The surface covered by this binder was a mostly helical patch on a bacterial GatB/YqeY domain-containing protein, where an isoleucine, a tyrosine and a histidine lay among charged and polar side chains. The binder was a miniprotein of 64 residues.

The target sequence: MTREMDTMTIRERIQEAIKEATKARDHARLETLRMAKGALLLKEKEKAKGLGISDAESVEVLRSEVRKRRQSLEIYEEHDRPNEVEGLKGEIAVLEEFLPKQLSEADLEDRVRAYLAEHPEMNHPGKLTGAMKKELGDAADGKMLNEVCKKVLA

The starting binder: QSKKDVPPEELKIIEEALDEFKKDPSPKRFEKVSRPFRNNISPEGLKYFLKEADKIEAEAKAAQ

In silico complex, binder last:
């Protein structure tokens, strides 16, 4: 077995974080963590009996929860609700602790330019975006990656 | 946001929250009535709720 202590599943990491937030009496963090656990449990119940949730499925659930909060955040900002905006930003930060880190636009540009240096034939935005998406996986935001690829090939 | 674009299940929850908010349109009451659903409804439902809550607050301020 090649697993180390740092290969805990996302579900296990959330359960540990709940224990720590309870001990710390960090109520806002605990509320967000419990909601995240509930979202994972709901997804697990939708699956065939006896199947657990995989890390890939956990990432999808948590990204959906982040996406919903970013949509709500924009709407609350339009309505000048700063307390709710601050609350949503905090929830997003907690959820993102359990997700793969995403590369910045600058990091993506560096990666795309490096890839083109090795593959100069990849001079089509669609092909380049697809190739970079395969290489970077979850580390690259799809919209941002597509925009960067178009920029580099311009 | 048009009321007709809001899913019927969400509309019921939103209208109940707005009725409670009307009783005391304060920042504390706003947070209390909105927290249970702010991340659990459609963007259309949220926009409708906030538009109506803004109207309620404006009406209350004008009456002071």
């Amino acid at each position: 077995m090649t697993r180390e202590m740092d290969t805990m599943t996302i579900r296990e990491r959330i359960q540990e974080a709940i224990k720590e937030a309870t001990k710390a009496r960090d109520h806002a963090r605990l509320e967000t963590l419990r909601m995240a656990k509930g979202a994972l449990l709901l997804k697990e119940k939708e699956k065939a009996k006896g199947l657990g949730i995989s890390d890939a499925e956990s990432v999808e659930v948590l990204r959906s929860e982040v996406r919903k909060r970013r949509q709500s955040l924009e709407i609350y900002e339009e309505h000048d609700r700063p307390n709710e905006v601050e609350g949503l930003k905090g929830e997003i930060a907690v959820l993102e602790e359990f997700l793969p880190k995403q590369l910045s636009e600058a990091d993506l540009e560096d990666r795309v330019r490096a890839y083109l240096a090795e593959h100069p034939e990849m001079n089509h935005p669609g092909k380049l975006t697809g190739a970079m998406k395969k290489e970077l996986g979850d580390a690259a935001d799809g919209k941002m990656l597509n925009e960067v690829c178009k920029k580099v090939l311009a | 946001q048009s009321k007709k674009d809001v899913p019927p299940e969400e509309l019921k929850i939103i209208e109940e929250a707005l009725d409670e908010f009307k009783k005391d349109p304060s920042p504390k009451r706003f947070e209390k009535v909105s927290r249970p659903f702010r991340n659990n409804i459609s963007p259309e439902g949220l926009k409708y709720f906030l538009k109506e809550a803004d109207k309620i607050e404006a009406e209350a301020k004008a009456a002071q």

Every structure and effect on binding here came from a prediction model, so take them as presumably reasonable guesses, since nothing was measured. Each design was made by substitution in the best binder so far, the baseline, and compared with it.

## Phe30 to Tyr

Phe30, in the binder's second helix, rested against the target's Tyr76, Arg81 and Glu84. Changing it to Tyr left predicted binding about the same. The ring kept all three partners, suggesting room for a hydroxyl, although binder Asp54 lost its hydrogen bond to target His79.

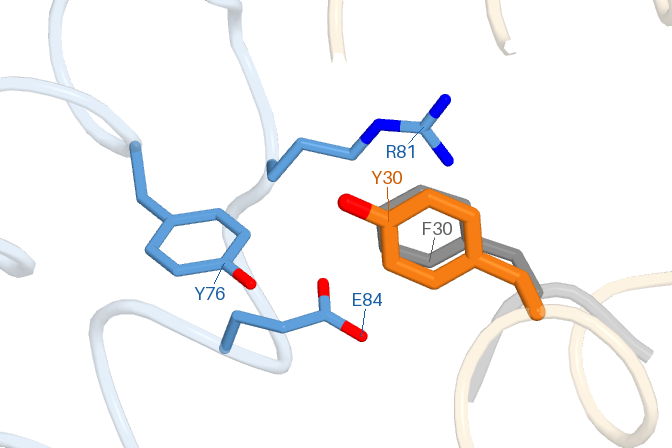
Phe30 to Tyr, with the old side chain gray, the new one orange, and target Tyr76, Arg81 and Glu84 blue. The close-ups each come from a single predicted structure, whose polar contacts are dashed; the text counts only contacts that most of the models share.

## Lys47 to Met, Lys51 to Thr

In the binder's third helix, Lys47 leaned on target Ile75, while Lys51 grazed target His79. With Met and Thr in their places, the design matched the baseline in silico. The replacements made the same contacts, so neither positive charge seemed essential.

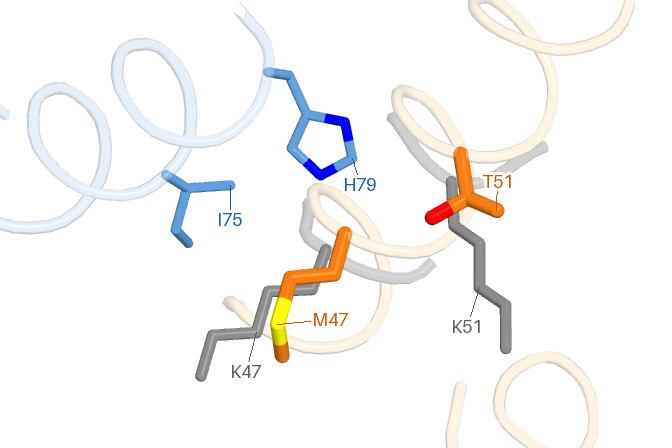
Lys47 to Met and Lys51 to Thr, beside target Ile75 and His79.

## Lys51 to Asn

Next, Lys51 alone, at the fringe of target His79, became Asn. This was expected neither to help nor to hurt. Asn formed a hydrogen bond to that histidine, perhaps worth little more than the bonds to water it displaced.

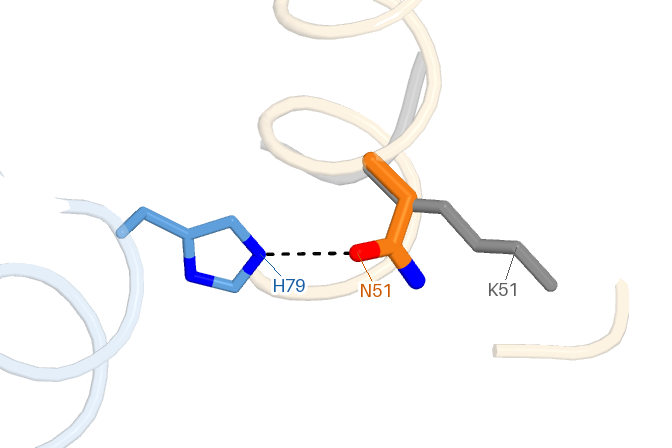
Lys51 to Asn, with target His79.

## Leu50 to Asp

Leu50, in the third helix, nestled against the target's Ile75, Tyr76 and His79. Substituting Asp was predicted to impair binding severely. Of those contacts, Asp kept only His79, and binder Asp54 lost its hydrogen bond there. New salt bridges joined Asp50 to target Arg81 and binder Arg35 to target Glu91, but they probably could not repay the lost hydrophobic packing and the cost of partly burying a charge.

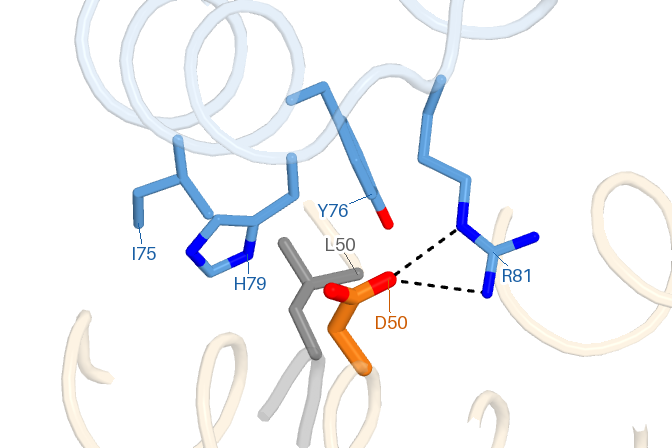
Leu50 to Asp, among target Ile75, Tyr76, His79 and Arg81.

## Glu57 to Leu

Farther along that helix, Glu57 formed a salt bridge with target Arg81. With Leu there, predicted binding held steady. Leu found no lasting partner, and binder Phe30, Leu50 and Asp54 lost contacts with target Tyr76, Ile75 and His79, respectively. Meanwhile binder Glu31, Arg38 and Pro43 settled against target Glu84, Leu88 and Gln71, which may have compensated.

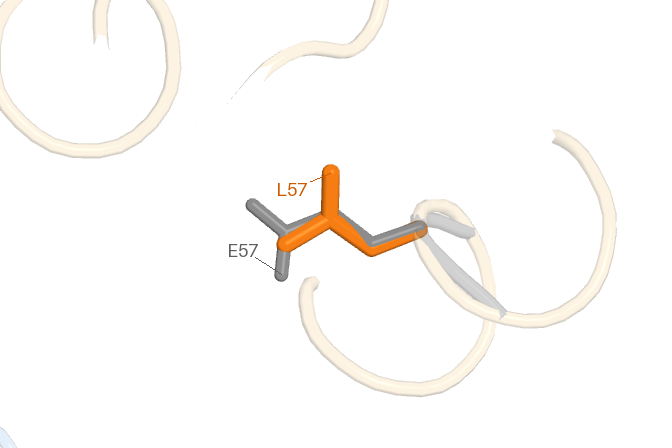
Glu57 to Leu, with the old binder laid onto the new pose and no target residue near enough to draw.

## Lys47 to Gln, Lys51 to Arg

The two lysines, one against target Ile75 and the other skimming His79, now became Gln and Arg. The design was expected to bind about as well as the baseline. Both contacts persisted, again suggesting tolerant positions.

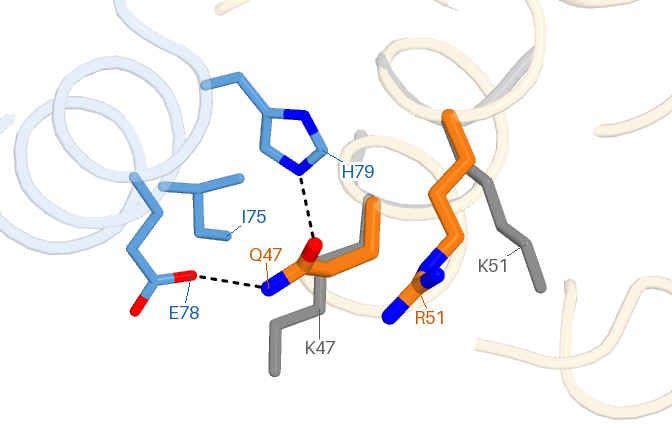
Lys47 to Gln and Lys51 to Arg, near target Ile75, Glu78 and His79.

## Pro43 to Glu

Pro43, early in the third helix, only brushed the target's Gln71 and Ile75. Its replacement by Glu made no appreciable difference in silico. Glu lay against Ile75, presumably through its carbon stem, a contact apparently too modest to matter.

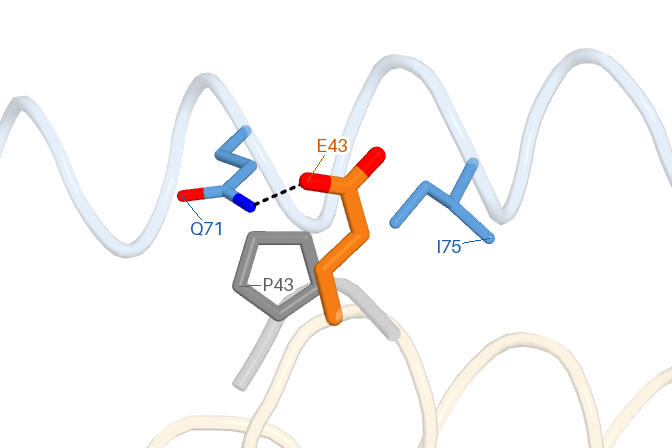
Pro43 to Glu, with target Gln71 and Ile75.

## Ser34 to Val

Ser34, in the second helix, scarcely reached target Tyr76. Putting Val there left predicted binding essentially unchanged. Val made fuller contact with the ring, but the backbone hydrogen bond between binder Arg38 and target Ser72 disappeared, possibly cancelling the gain.

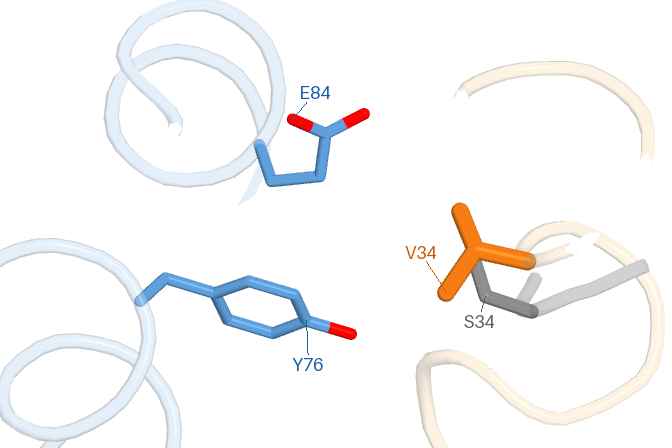
Ser34 to Val, near target Tyr76 and Glu84.

## Asp54 to Lys

Asp54, in the third helix, had a hydrogen bond to target His79 and a salt bridge to target Arg81. Reversing its charge with Lys was predicted to improve binding, and this design became the baseline. Lys made only glancing contact with either residue, so the contacts did not explain the gain. Later models showed it bonding to the backbone of His79, a tentative clue at most.

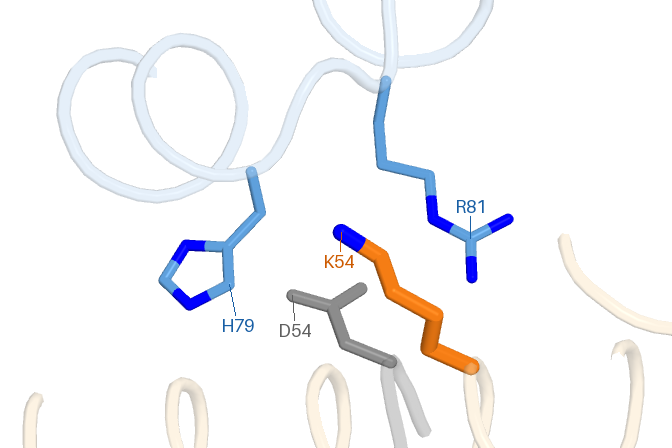
Asp54 to Lys, beside target His79 and Arg81.

## Ser34 to Leu

With Lys54 carried forward, Ser34, still at the edge of target Tyr76, became Leu. Computed binding stayed level. Leu reached the tyrosine, but binder Phe30 and Arg38 lost their hold on it, and Arg38 lost its backbone bond with target Ser72. As with Val, added bulk seemed to trade one contact for others.

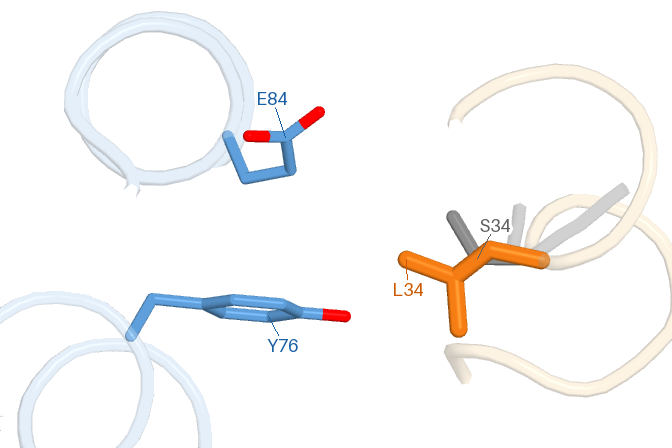
Ser34 to Leu, near target Tyr76 and Glu84.

## Lys32 to Ala, Arg35 to Lys

In the second helix, Lys32 had no stable target partner, whereas Arg35 lay against target Glu31 and formed salt bridges with it and target Glu91. The design with Ala32 and Lys35 outperformed the baseline in silico, and both substitutions were carried forward. Lys35 kept just the bridge to target Glu31, and Ala32 remained off the interface. These contacts offered no clear explanation, and neither substitution could be credited alone.

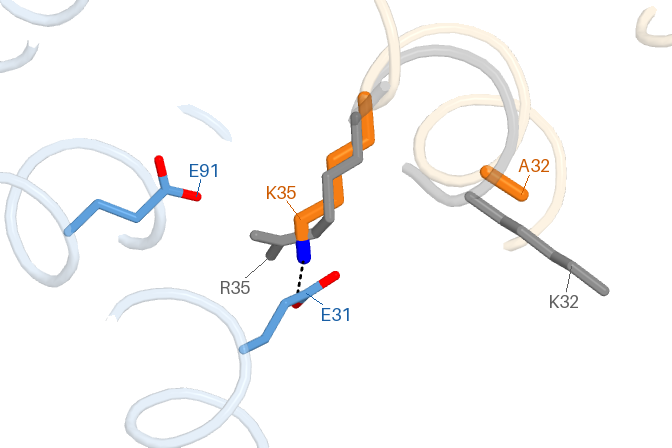
Arg35 to Lys and Lys32 to Ala, with target Glu31 and Glu91.

## Glu15 to Asp

Glu15, in the first helix, made no lasting contact with the target. Shortening it to Asp had no evident effect on predicted binding. Asp likewise found no partner, as seemed natural for a conservative change outside the interface.

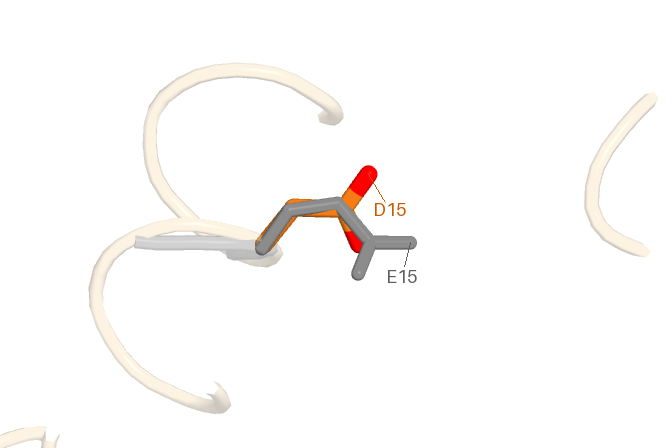
Glu15 to Asp, with no target residue close enough to show.

## Glu15 to Asp, Phe37 to Val

The same substitution was then paired with Phe37 to Val, in the loop after the second helix; neither original residue steadily touched the target. This design was expected to be a weaker binder. The new residues also stayed off the target, but binder Arg38 and Asn39 lost their hydrogen bonds with target Ser72, and Asn39 left target Arg69. Since Asp15 alone had been neutral, Val37 was the likely cause, perhaps because the phenylalanine had braced the loop from within.

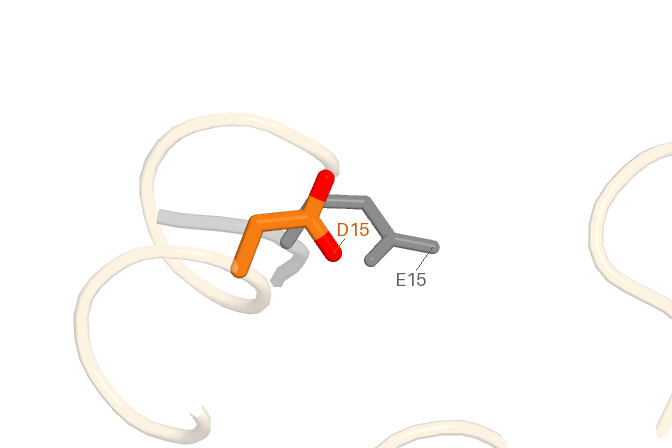
Glu15 to Asp in the paired design, with no target residue within drawing range.

## Pro27 to Glu

Pro27, at the start of the second helix, had no regular partner on the target. With Glu there, the design performed on a par with the baseline in silico. Glu gained a salt bridge to target Arg81 but also approached target Glu84, so attraction and repulsion may have balanced.

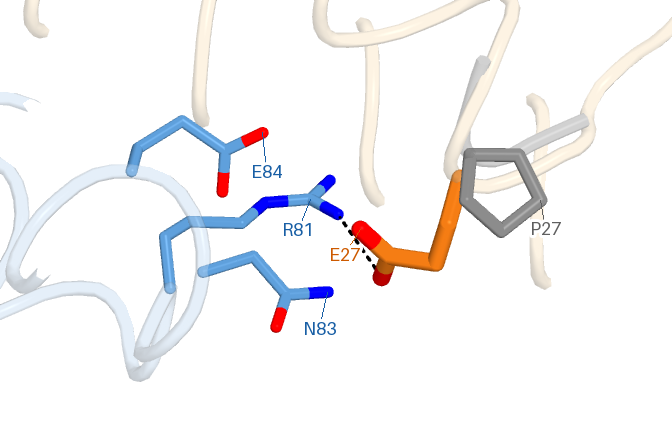
Pro27 to Glu, near target Arg81, Asn83 and Glu84.

## Glu16 to Ala

Glu16, another first-helix residue without a stable target contact, was trimmed to Ala. Predicted binding was much as before. Ala stayed clear of the target too. Binder Pro43 lost contact with target Gln71, and Lys54 its bond to the backbone of target His79, suggesting that neither interaction was crucial.

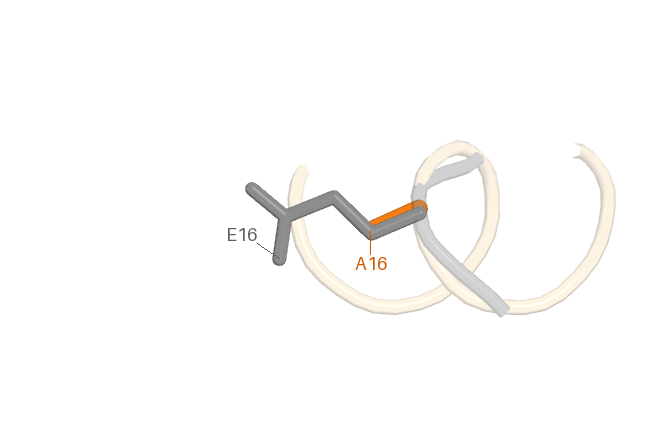
Glu16 to Ala, with no target residue near enough to appear.

## Pro43 to Leu, Lys47 to Glu

In this baseline, Pro43 rested on target Gln71, and Lys47 on target Ile75 and His79. When they became Leu and Glu, predicted binding was weaker. Leu touched both Gln71 and Ile75, while Glu kept His79, lost Ile75 and sat near the target's Glu78. Binder Asn40 also lost its hydrogen bond to target Lys68. Repulsion from Glu78 was a plausible cause, since uncharged Met and Gln had been tolerated at position 47, but neither substitution was tested alone.

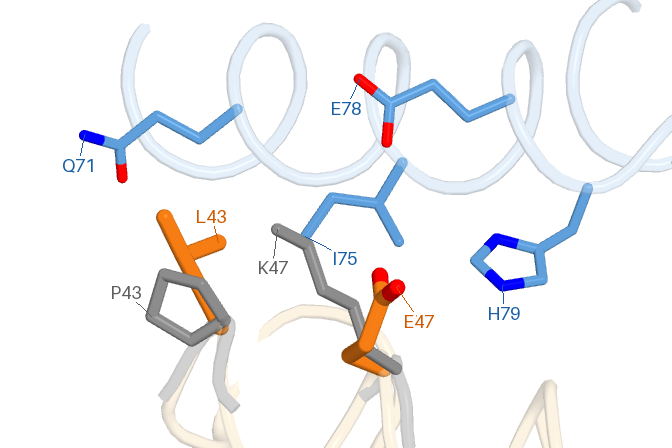
Lys47 to Glu and Pro43 to Leu, with target Gln71, Ile75, Glu78 and His79.

## What the target wanted

The best design overall carried Lys32 to Ala, Arg35 to Lys and Asp54 to Lys. It was expected to be a stronger binder than the start, and its interface was predicted with confidence.

Its sequence: QSKKDVPPEELKIIEEALDEFKKDPSPKRFEAVSKPFRNNISPEGLKYFLKEAKKIEAEAKAAQ

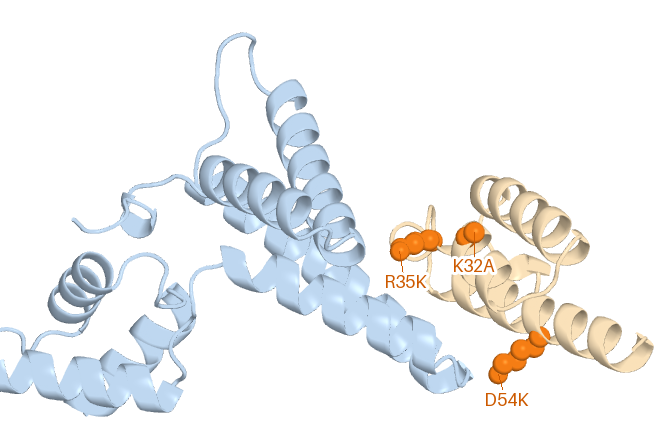
The final complex, with the target pale blue, the binder pale orange, and side chains that differed from the start as orange spheres.

The predictions favored a hydrophobic center, with binder Leu46 and Leu50 over target Ile75 and Tyr76, and an aromatic ring at position 30 alongside. In the binder's loop, Arg38 and Asn39 bonded with target Ser72, Arg38 paired with target Glu91, and Asn40 bonded with target Lys68, probably all supported by Phe37. Leu46 and those three polar residues were never varied, so their roles rested on modelled contacts alone.

Around the rim, the predictions preferred Lys over Asp at position 54, beside target His79, and Lys35 facing target Glu31 when paired with Ala32. Extra peripheral contacts brought little, and the salt bridge from binder Glu57 appeared dispensable. Above all, the predictions argued against putting an acid in place of Leu50. They also disfavored shrinking Phe37 and, less certainly, placing a negative charge at position 47 beside the target's Glu78.